# Side-chain swaps in a minibinder against a plasmid maintenance system killer

The site on this bacterial plasmid maintenance system killer protein posed a mixed chemical problem. Aromatic and aliphatic side chains lay on a largely helical surface alongside both basic and acidic residues, so a binder had to cover a nonpolar patch while accommodating charges of either sign.

Target sequence: MKIRNVLHKGLRRFIEDDNVTGIQPAVAPKLRRIISFLQDMEQESELQTIPSWKAHRLTGDREGTWSLSVTKNWRLTFRINQAEIEIVDLDYEDYH

Starting 64-residue minibinder: EEVISVSDGPDDPGTIAVRVLQDLGRGTLRVRAFDFRTVEAKTVDSPEALFRDPAAALEFLRAQ

Here is the predicted structure of the unmutated complex.
């Protein structure tokens, strides 16, 4: 799917420029695997391909937002625009 | 469209994710294969019967 926008500045630089200064370098290979898969996928059901990502939808104020675990403390979050088949508001956030 | 996961190792690096694009007939599928080890995706024409044997499917897809 096309990635419409990236909210996390360090993640945006990593995706666009292959610049790791805004993310943990040790996590970069896993982030590359996840992001490259997101860019190649065409259906939401593909998000559940890797069980350890714990792909699920958030509830409450963030209802409809997908969450993928990257590390114990960090996750990718995003929405999918079904009409445009795009990933929207891709973010990389500390999770507690 | 059918999505198939074929794995021989731990977690995502051991997996090839397969999306069926088209049934070409005569037991052949056109598939999109994403290899998490190499971080590469390819469109491949594959025997449908291979997906009944995950080890054979991985070997075939990685050789393409």
């Amino acid at each position: 799917m096309k990635i419409r926008n990236v909210l996390h500045k360090g993640l945006r630089r990593f995706i666009e420029d292959d610049n790791v200064t805004g993310i943990q370098p040790a996590v970069a290979p896993k982030l590359r695997r996840i992001i490259s898969f997101l860019q190649d996928m065409e259906q939401e059901s593909e998000l559940q391909t890797i069980p350890s990502w714990k792909a699920h939808r958030l509830t409450g104020d963030r209802e409809g937002t997908w969450s993928l675990s990257v590390t114990k403390n960090w996750r990718l979050t995003f929405r999918i625009n079904q009409a445009e088949i795009e990933i929207v508001d891709l973010d990389y956030e500390d999770y507690h | 469209e059918e999505v198939i996961s074929v794995s021989d190792g731990p977690d995502d690096p051991g997996t090839i994710a397969v999306r069926v694009l088209q049934d070409l007939g005569r037991g052949t599928l056109r598939v999109r294969a994403f290899d998490f080890r190499t971080v590469e995706a390819k469109t491949v024409d594959s025997p449908e019967a291979l997906f009944r044997d995950p080890a054979a499917a991985l070997e075939f897809l990685r050789a393409q």

Every structure and binding outcome here was computed, and nothing was measured. Each mutant was compared with the parent sequence, meaning the best design up to that point.

## The acidic patch and the neighbouring helix

Together, D11→V and R19→H probably impaired binding severely, according to the prediction. Binder D11 had made no steady contact, whereas R19, on strand 2, had formed salt bridges with target E42 and E46 and hydrogen-bonded to the target's D40 backbone. The mutant could not be placed confidently. Short, mostly neutral histidine seemed the likelier cause, although the pair did not isolate it.

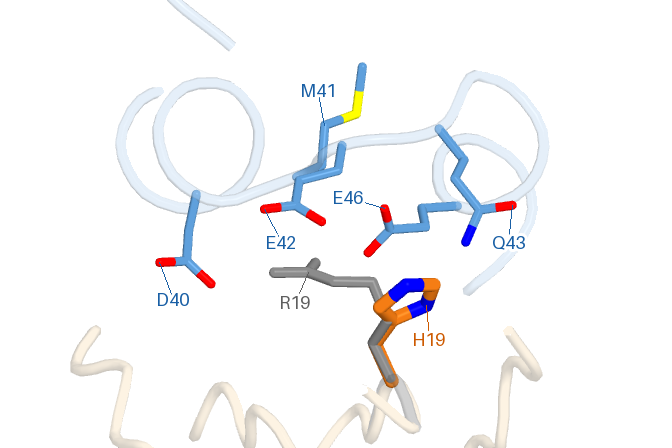
R19→H laid onto the parent's pose, with the old side chain gray, the new one orange and target residues, including D40, E42 and E46, blue. The close-ups each come from a single predicted structure, whose polar contacts are dashed; some don't hold up in repeat predictions, and the text doesn't count them.

With E1→R and R32→S, the modelled binder may well have bound far less avidly. Its E1 had only grazed target Q43, but its R32, on strand 3, had formed a salt bridge with target D40. No reliable pose emerged. Serine cannot supply that ion pair, though the new terminal arginine may also have contributed.

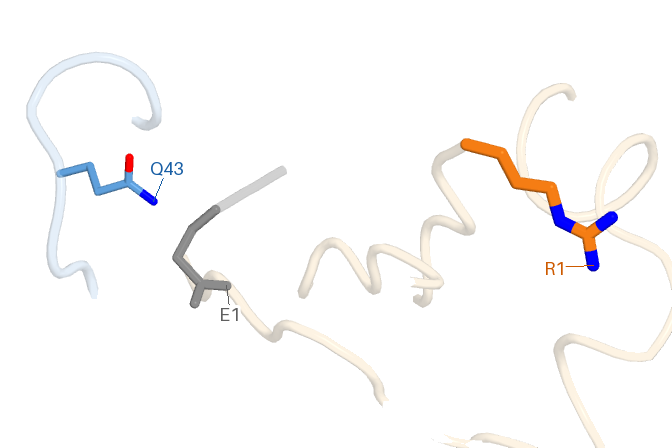
E1→R laid onto the parent's pose, beside target Q43.

As for R19→L, the binder ended up binding much worse in the prediction. Leucine, with neither charge nor a side-chain hydrogen-bond donor, made no steady contact. The pose shifted: binder R32 reached target E42, while binder D12 lost its salt bridge to target R33 and its packing against I50. The lost arginine had apparently helped to align the whole interface.

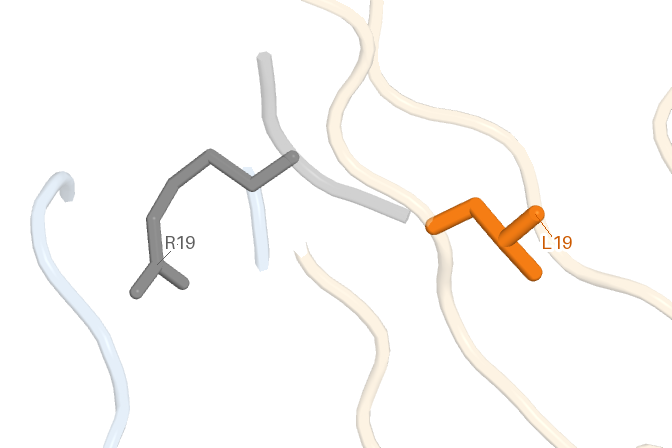
R19→L, with the parent laid onto the new pose and no target residue near enough to draw.

Against the target, the form carrying F34→L and V39→S was predicted to perform far worse than the parent sequence. Binder F34, on strand 3, had rested on target S36, F37 and D40, and binder V39, on strand 4, on target R33. The mutant's placement was uncertain. Both swaps removed nonpolar surface facing the helix, and their effects could not be separated.

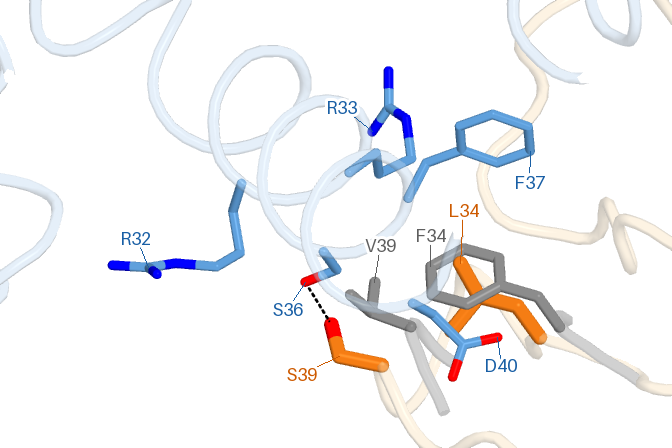
F34→L and V39→S with target R32, R33, S36, F37 and D40.

R32→P probably weakened binding greatly, as computed. The swap removed the binder's salt-bridge partner for target D40 and left no dependable pose. Proline also lacks the backbone NH used in strand pairing, so a distorted sheet may have added to the loss of charge.

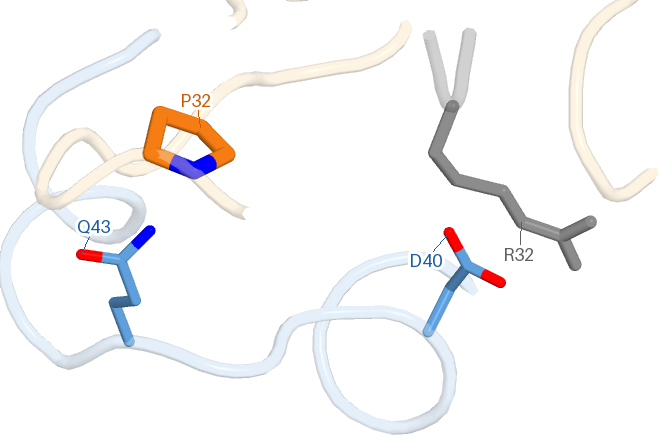
Binder R32→P laid onto the parent's pose, near target D40 and Q43.

With R19→N, the binder was expected to hold the target far less avidly. Asparagine hydrogen-bonded to target E46, but the salt bridges and the bond to the target's D40 backbone were gone. As with histidine and leucine, the result suggested that this acidic patch needed arginine's reach and positive charge.

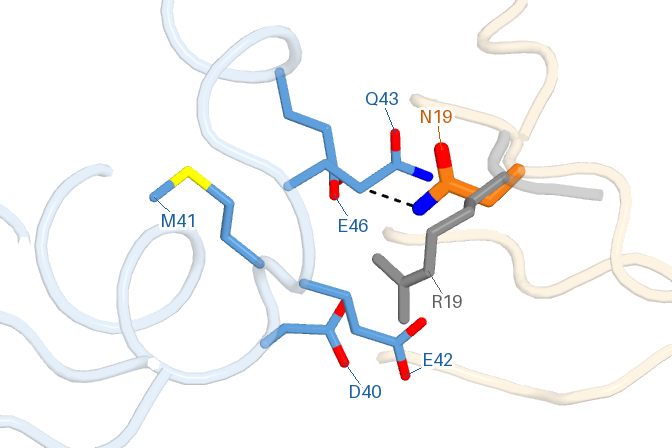
R19→N with target D40, E42, Q43 and E46.

## The amino terminus and the first two strands

As for I4→F, the binder ended up with better predicted binding. Neither residue at this strand 1 position touched the target steadily, but binder E1 gained a backbone hydrogen bond to target Q43, and binder V3 gained packing against target S45. The effect seemed indirect, perhaps a change in how the strand sat. F4 was carried forward.

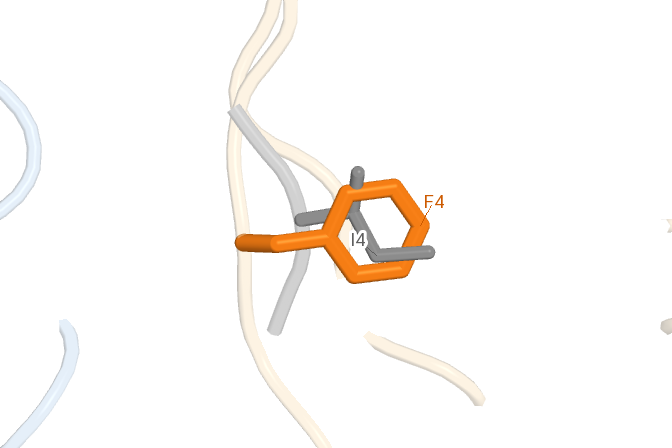
I4→F, with no target residue near enough to draw.

The form with A17→E and Q22→V performed far worse than the parent sequence in the model. On strand 2, binder A17 had lain against target F37 and T49, while binder Q22 had no steady partner. No confident arrangement was found. Burying a carboxylate against an aromatic ring is costly, which made A17→E the more plausible, though unproven, cause.

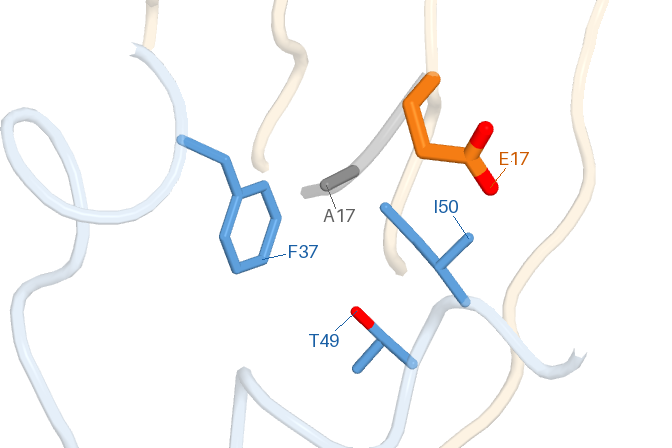
A17→E with target F37, T49 and I50.

E1→G probably improved binding, by the prediction. The binder's glutamate had sat near target E42, a like charge. Glycine presumably relieved that repulsion, and it kept the backbone hydrogen bond to target Q43, which required no side chain. G1 joined F4 in the parent sequence.

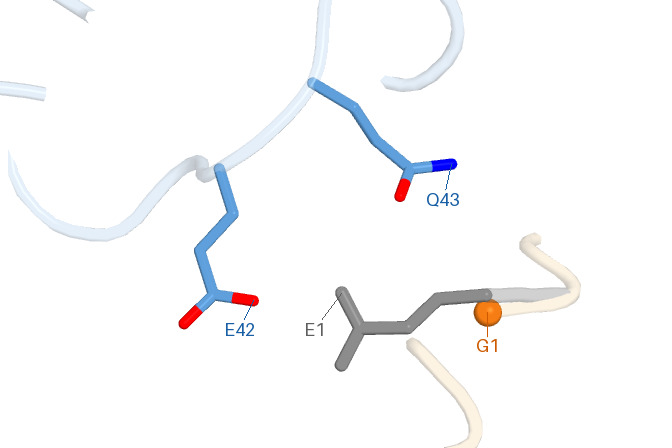
E1→G with target E42 and Q43.

## The nonpolar centre

With F34→E, the modelled binder may well have bound much less avidly. The ring that had covered target S36, F37 and D40 was gone, and the mutant had no trustworthy pose. Glutamate likely both sacrificed nonpolar packing and brought a negative charge toward target D40.

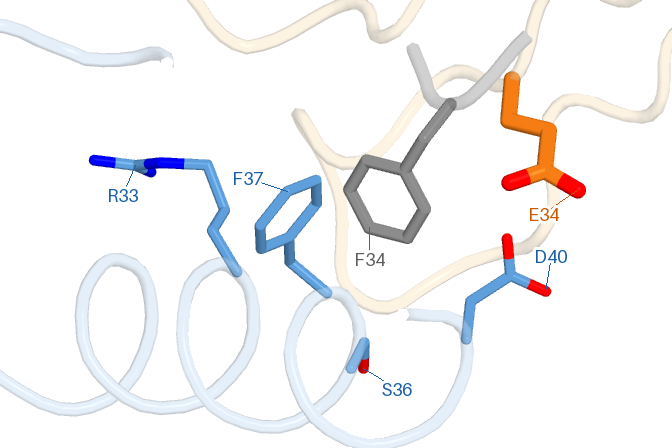
F34→E laid onto the parent's pose, with target R33, S36, F37 and D40.

As for T15→V with A17→I, predicted binding ended up far worse. Binder I17 reached beyond target F37 to T49 and I50, but V15 lost the threonine's contact with target I50. Binder V3 also left target Q43, and target R33 lost its salt bridge with binder D12 and its packing with P13. The bulkier isoleucine may have propped the surfaces apart, though neither swap was tested alone.

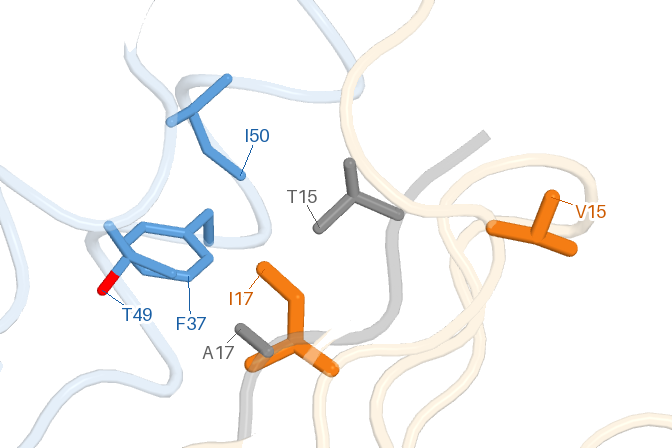
T15→V and A17→I with target F37, T49 and I50.

Against the target, the F36→L form was computed to fare much worse than the parent sequence. From a binder loop, phenylalanine had spanned target R33, F37, I50 and W53, whereas leucine reached only I50. Binder V3, D12 and P13 lost the same contacts as in the preceding mutant. In this parent, the ring may have helped hold target R33 beside binder D12.

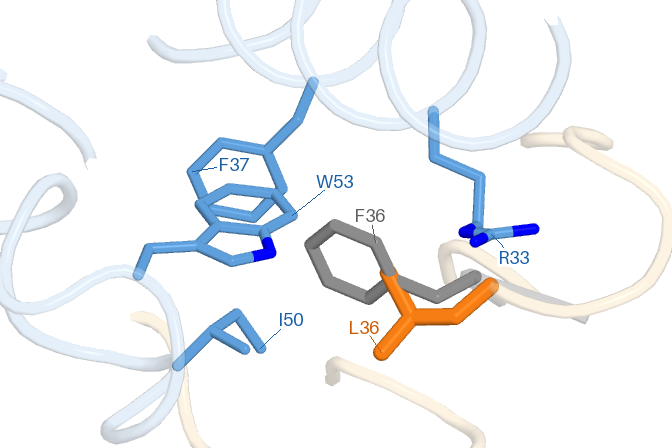
F36→L with target R33, F37, I50 and W53.

F34→W probably impaired binding heavily in the model. Tryptophan retained target S36, F37 and D40 and added R33, and binder D12 gained a hydrogen bond to target S52. Yet the same losses at binder V3, D12 and P13 recurred, suggesting that the larger ring fitted at the expense of other contacts.

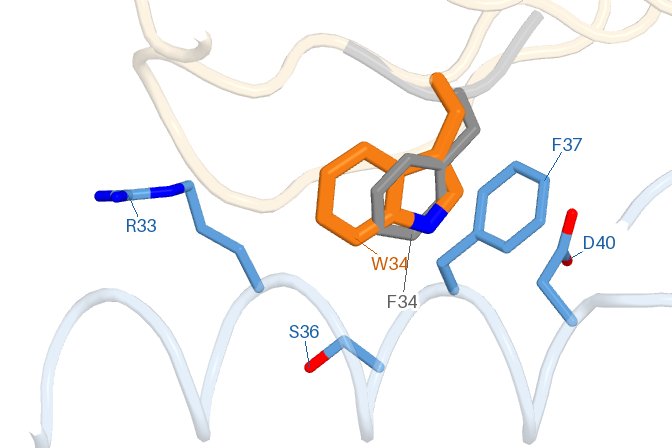
F34→W with target R33, S36, F37 and D40.

## Strand 1 and the following loop

With V3→K and D12→I, the binder was predicted to bind far less avidly. Binder K3 stayed on target S45 and E46 but left Q43. Binder I12 kept target I50, losing the R33 salt bridge and all contact with W53. Binder G1 and T15 also lost their contacts. Removing the acid beside target R33 was plausibly costly, but the lysine's share remained unknown.

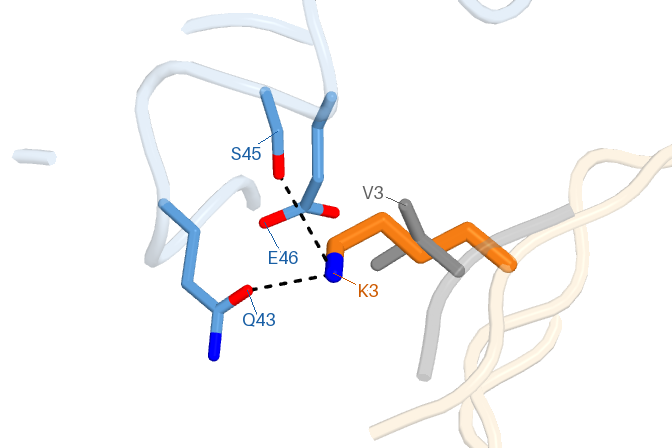
V3→K with target Q43, S45 and E46.

As for S5→Y, computed binding ended up much worse. The binder's serine had just brushed target T49, and the mutant could not be positioned reliably. There may have been too little room for an aromatic ring.

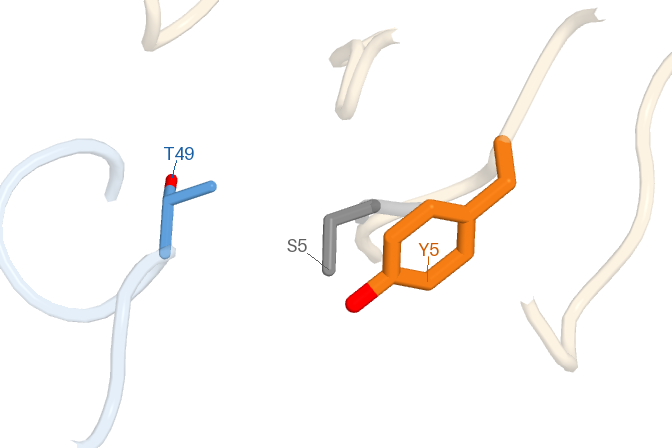
S5→Y laid onto the parent's pose, beside target T49.

The form carrying V3→T and P13→R was predicted to perform better than the parent sequence. Binder T3 touched only target E46, where valine had also met Q43 and S45. Binder R13 lay against target R33, as proline had, but brought a like charge, and binder D12 lost its hydrogen bond to target W53. These contacts did not explain the gain, and neither swap could be credited alone. Both were carried forward.

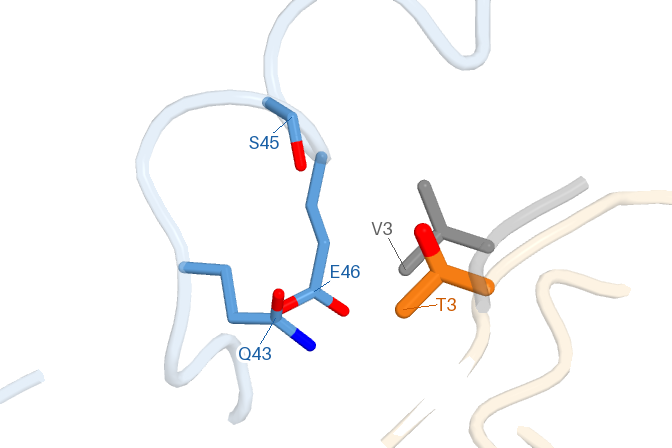
V3→T with target Q43, S45 and E46.

## The aromatic pair facing the helices

F34→Y with A41→L probably reduced binding sharply, as modelled. Tyrosine packed against target R33 and hydrogen-bonded to its backbone but left D40. Binder L41, on strand 4, leaned on target D40, which alanine had scarcely reached. Despite new hydrogen bonds elsewhere, binder D12 and R13 lost packing against target R33, and D12 against target I50. Added bulk at either position could have been responsible.

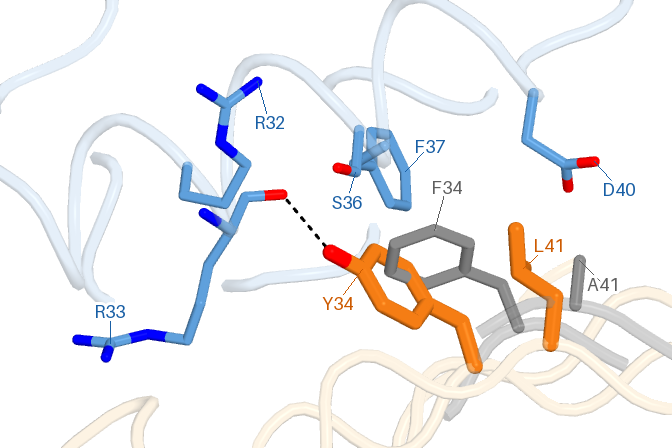
F34→Y and A41→L with target R33, S36, F37 and D40.

With F34→W in the updated parent sequence, the modelled binder may well have bound far less avidly again. Tryptophan met the same target residues as phenylalanine, and binder S5 and D12 gained hydrogen bonds. However, binder D12 lost packing against target R33 and I50, and binder V39 left target R32. The larger ring again appeared to disturb its surroundings.

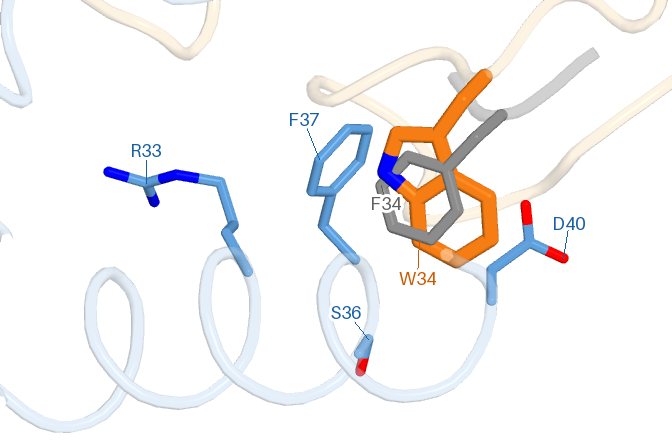
F34→W with target R33, S36, F37 and D40.

As for F36→L, this time the binder ended up binding about as well as before in the prediction. Leucine kept target I50 and W53 but lost F37, and the changes elsewhere resembled those of the preceding mutant, so contacts explained the outcome only partly. Unlike in the earlier F36→L mutant, the ring had not been touching target R33, and that residue's salt bridge with binder D12 survived, which may have softened the effect. The swap was not retained.

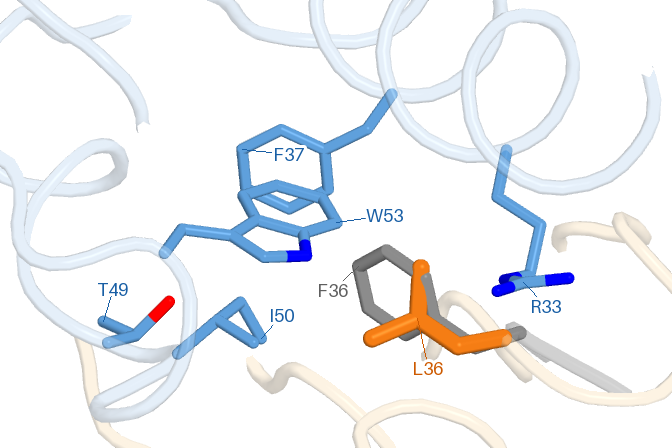
F36→L with target R33, F37, T49, I50 and W53.

## The interface as a whole

The best design carried E1→G, V3→T, I4→F and P13→R. It was predicted to bind far better than the starting design, with a confidently modelled interface.

Final sequence: GETFSVSDGPDDRGTIAVRVLQDLGRGTLRVRAFDFRTVEAKTVDSPEALFRDPAAALEFLRAQ

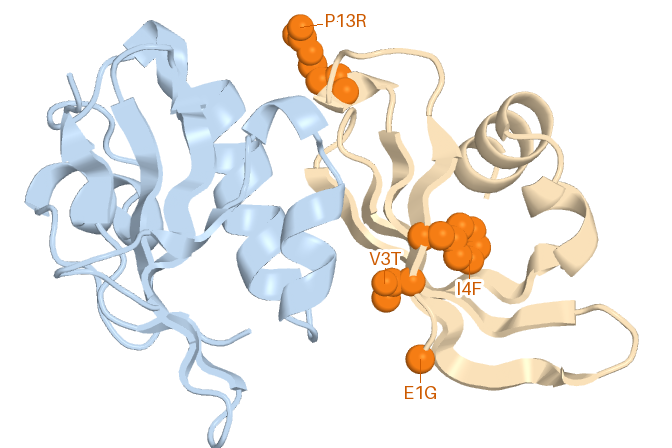
The final complex, with the target pale blue, the binder pale orange and side chains that differ from the start as orange spheres.

The predictions favored arginines at binder positions 19 and 32, facing the acidic patch of target D40, E42 and E46, and an aspartate at position 12, paired with target R33. The evidence was clearest for position 19. At the nonpolar centre they favored phenylalanine at binder position 34 over every alternative tried, and apparently a small residue at 17. Phenylalanine was also the safer choice at 36, where leucine was tolerated in only one background.

Along the binder's edge, the predictions favored glycine over an acid at position 1, phenylalanine at 4, a small side chain at 5, and T3 together with R13. They argued against placing acids on target F37, putting proline in strand 3, and adding bulk at the centre, even where a larger side chain touched more of the target.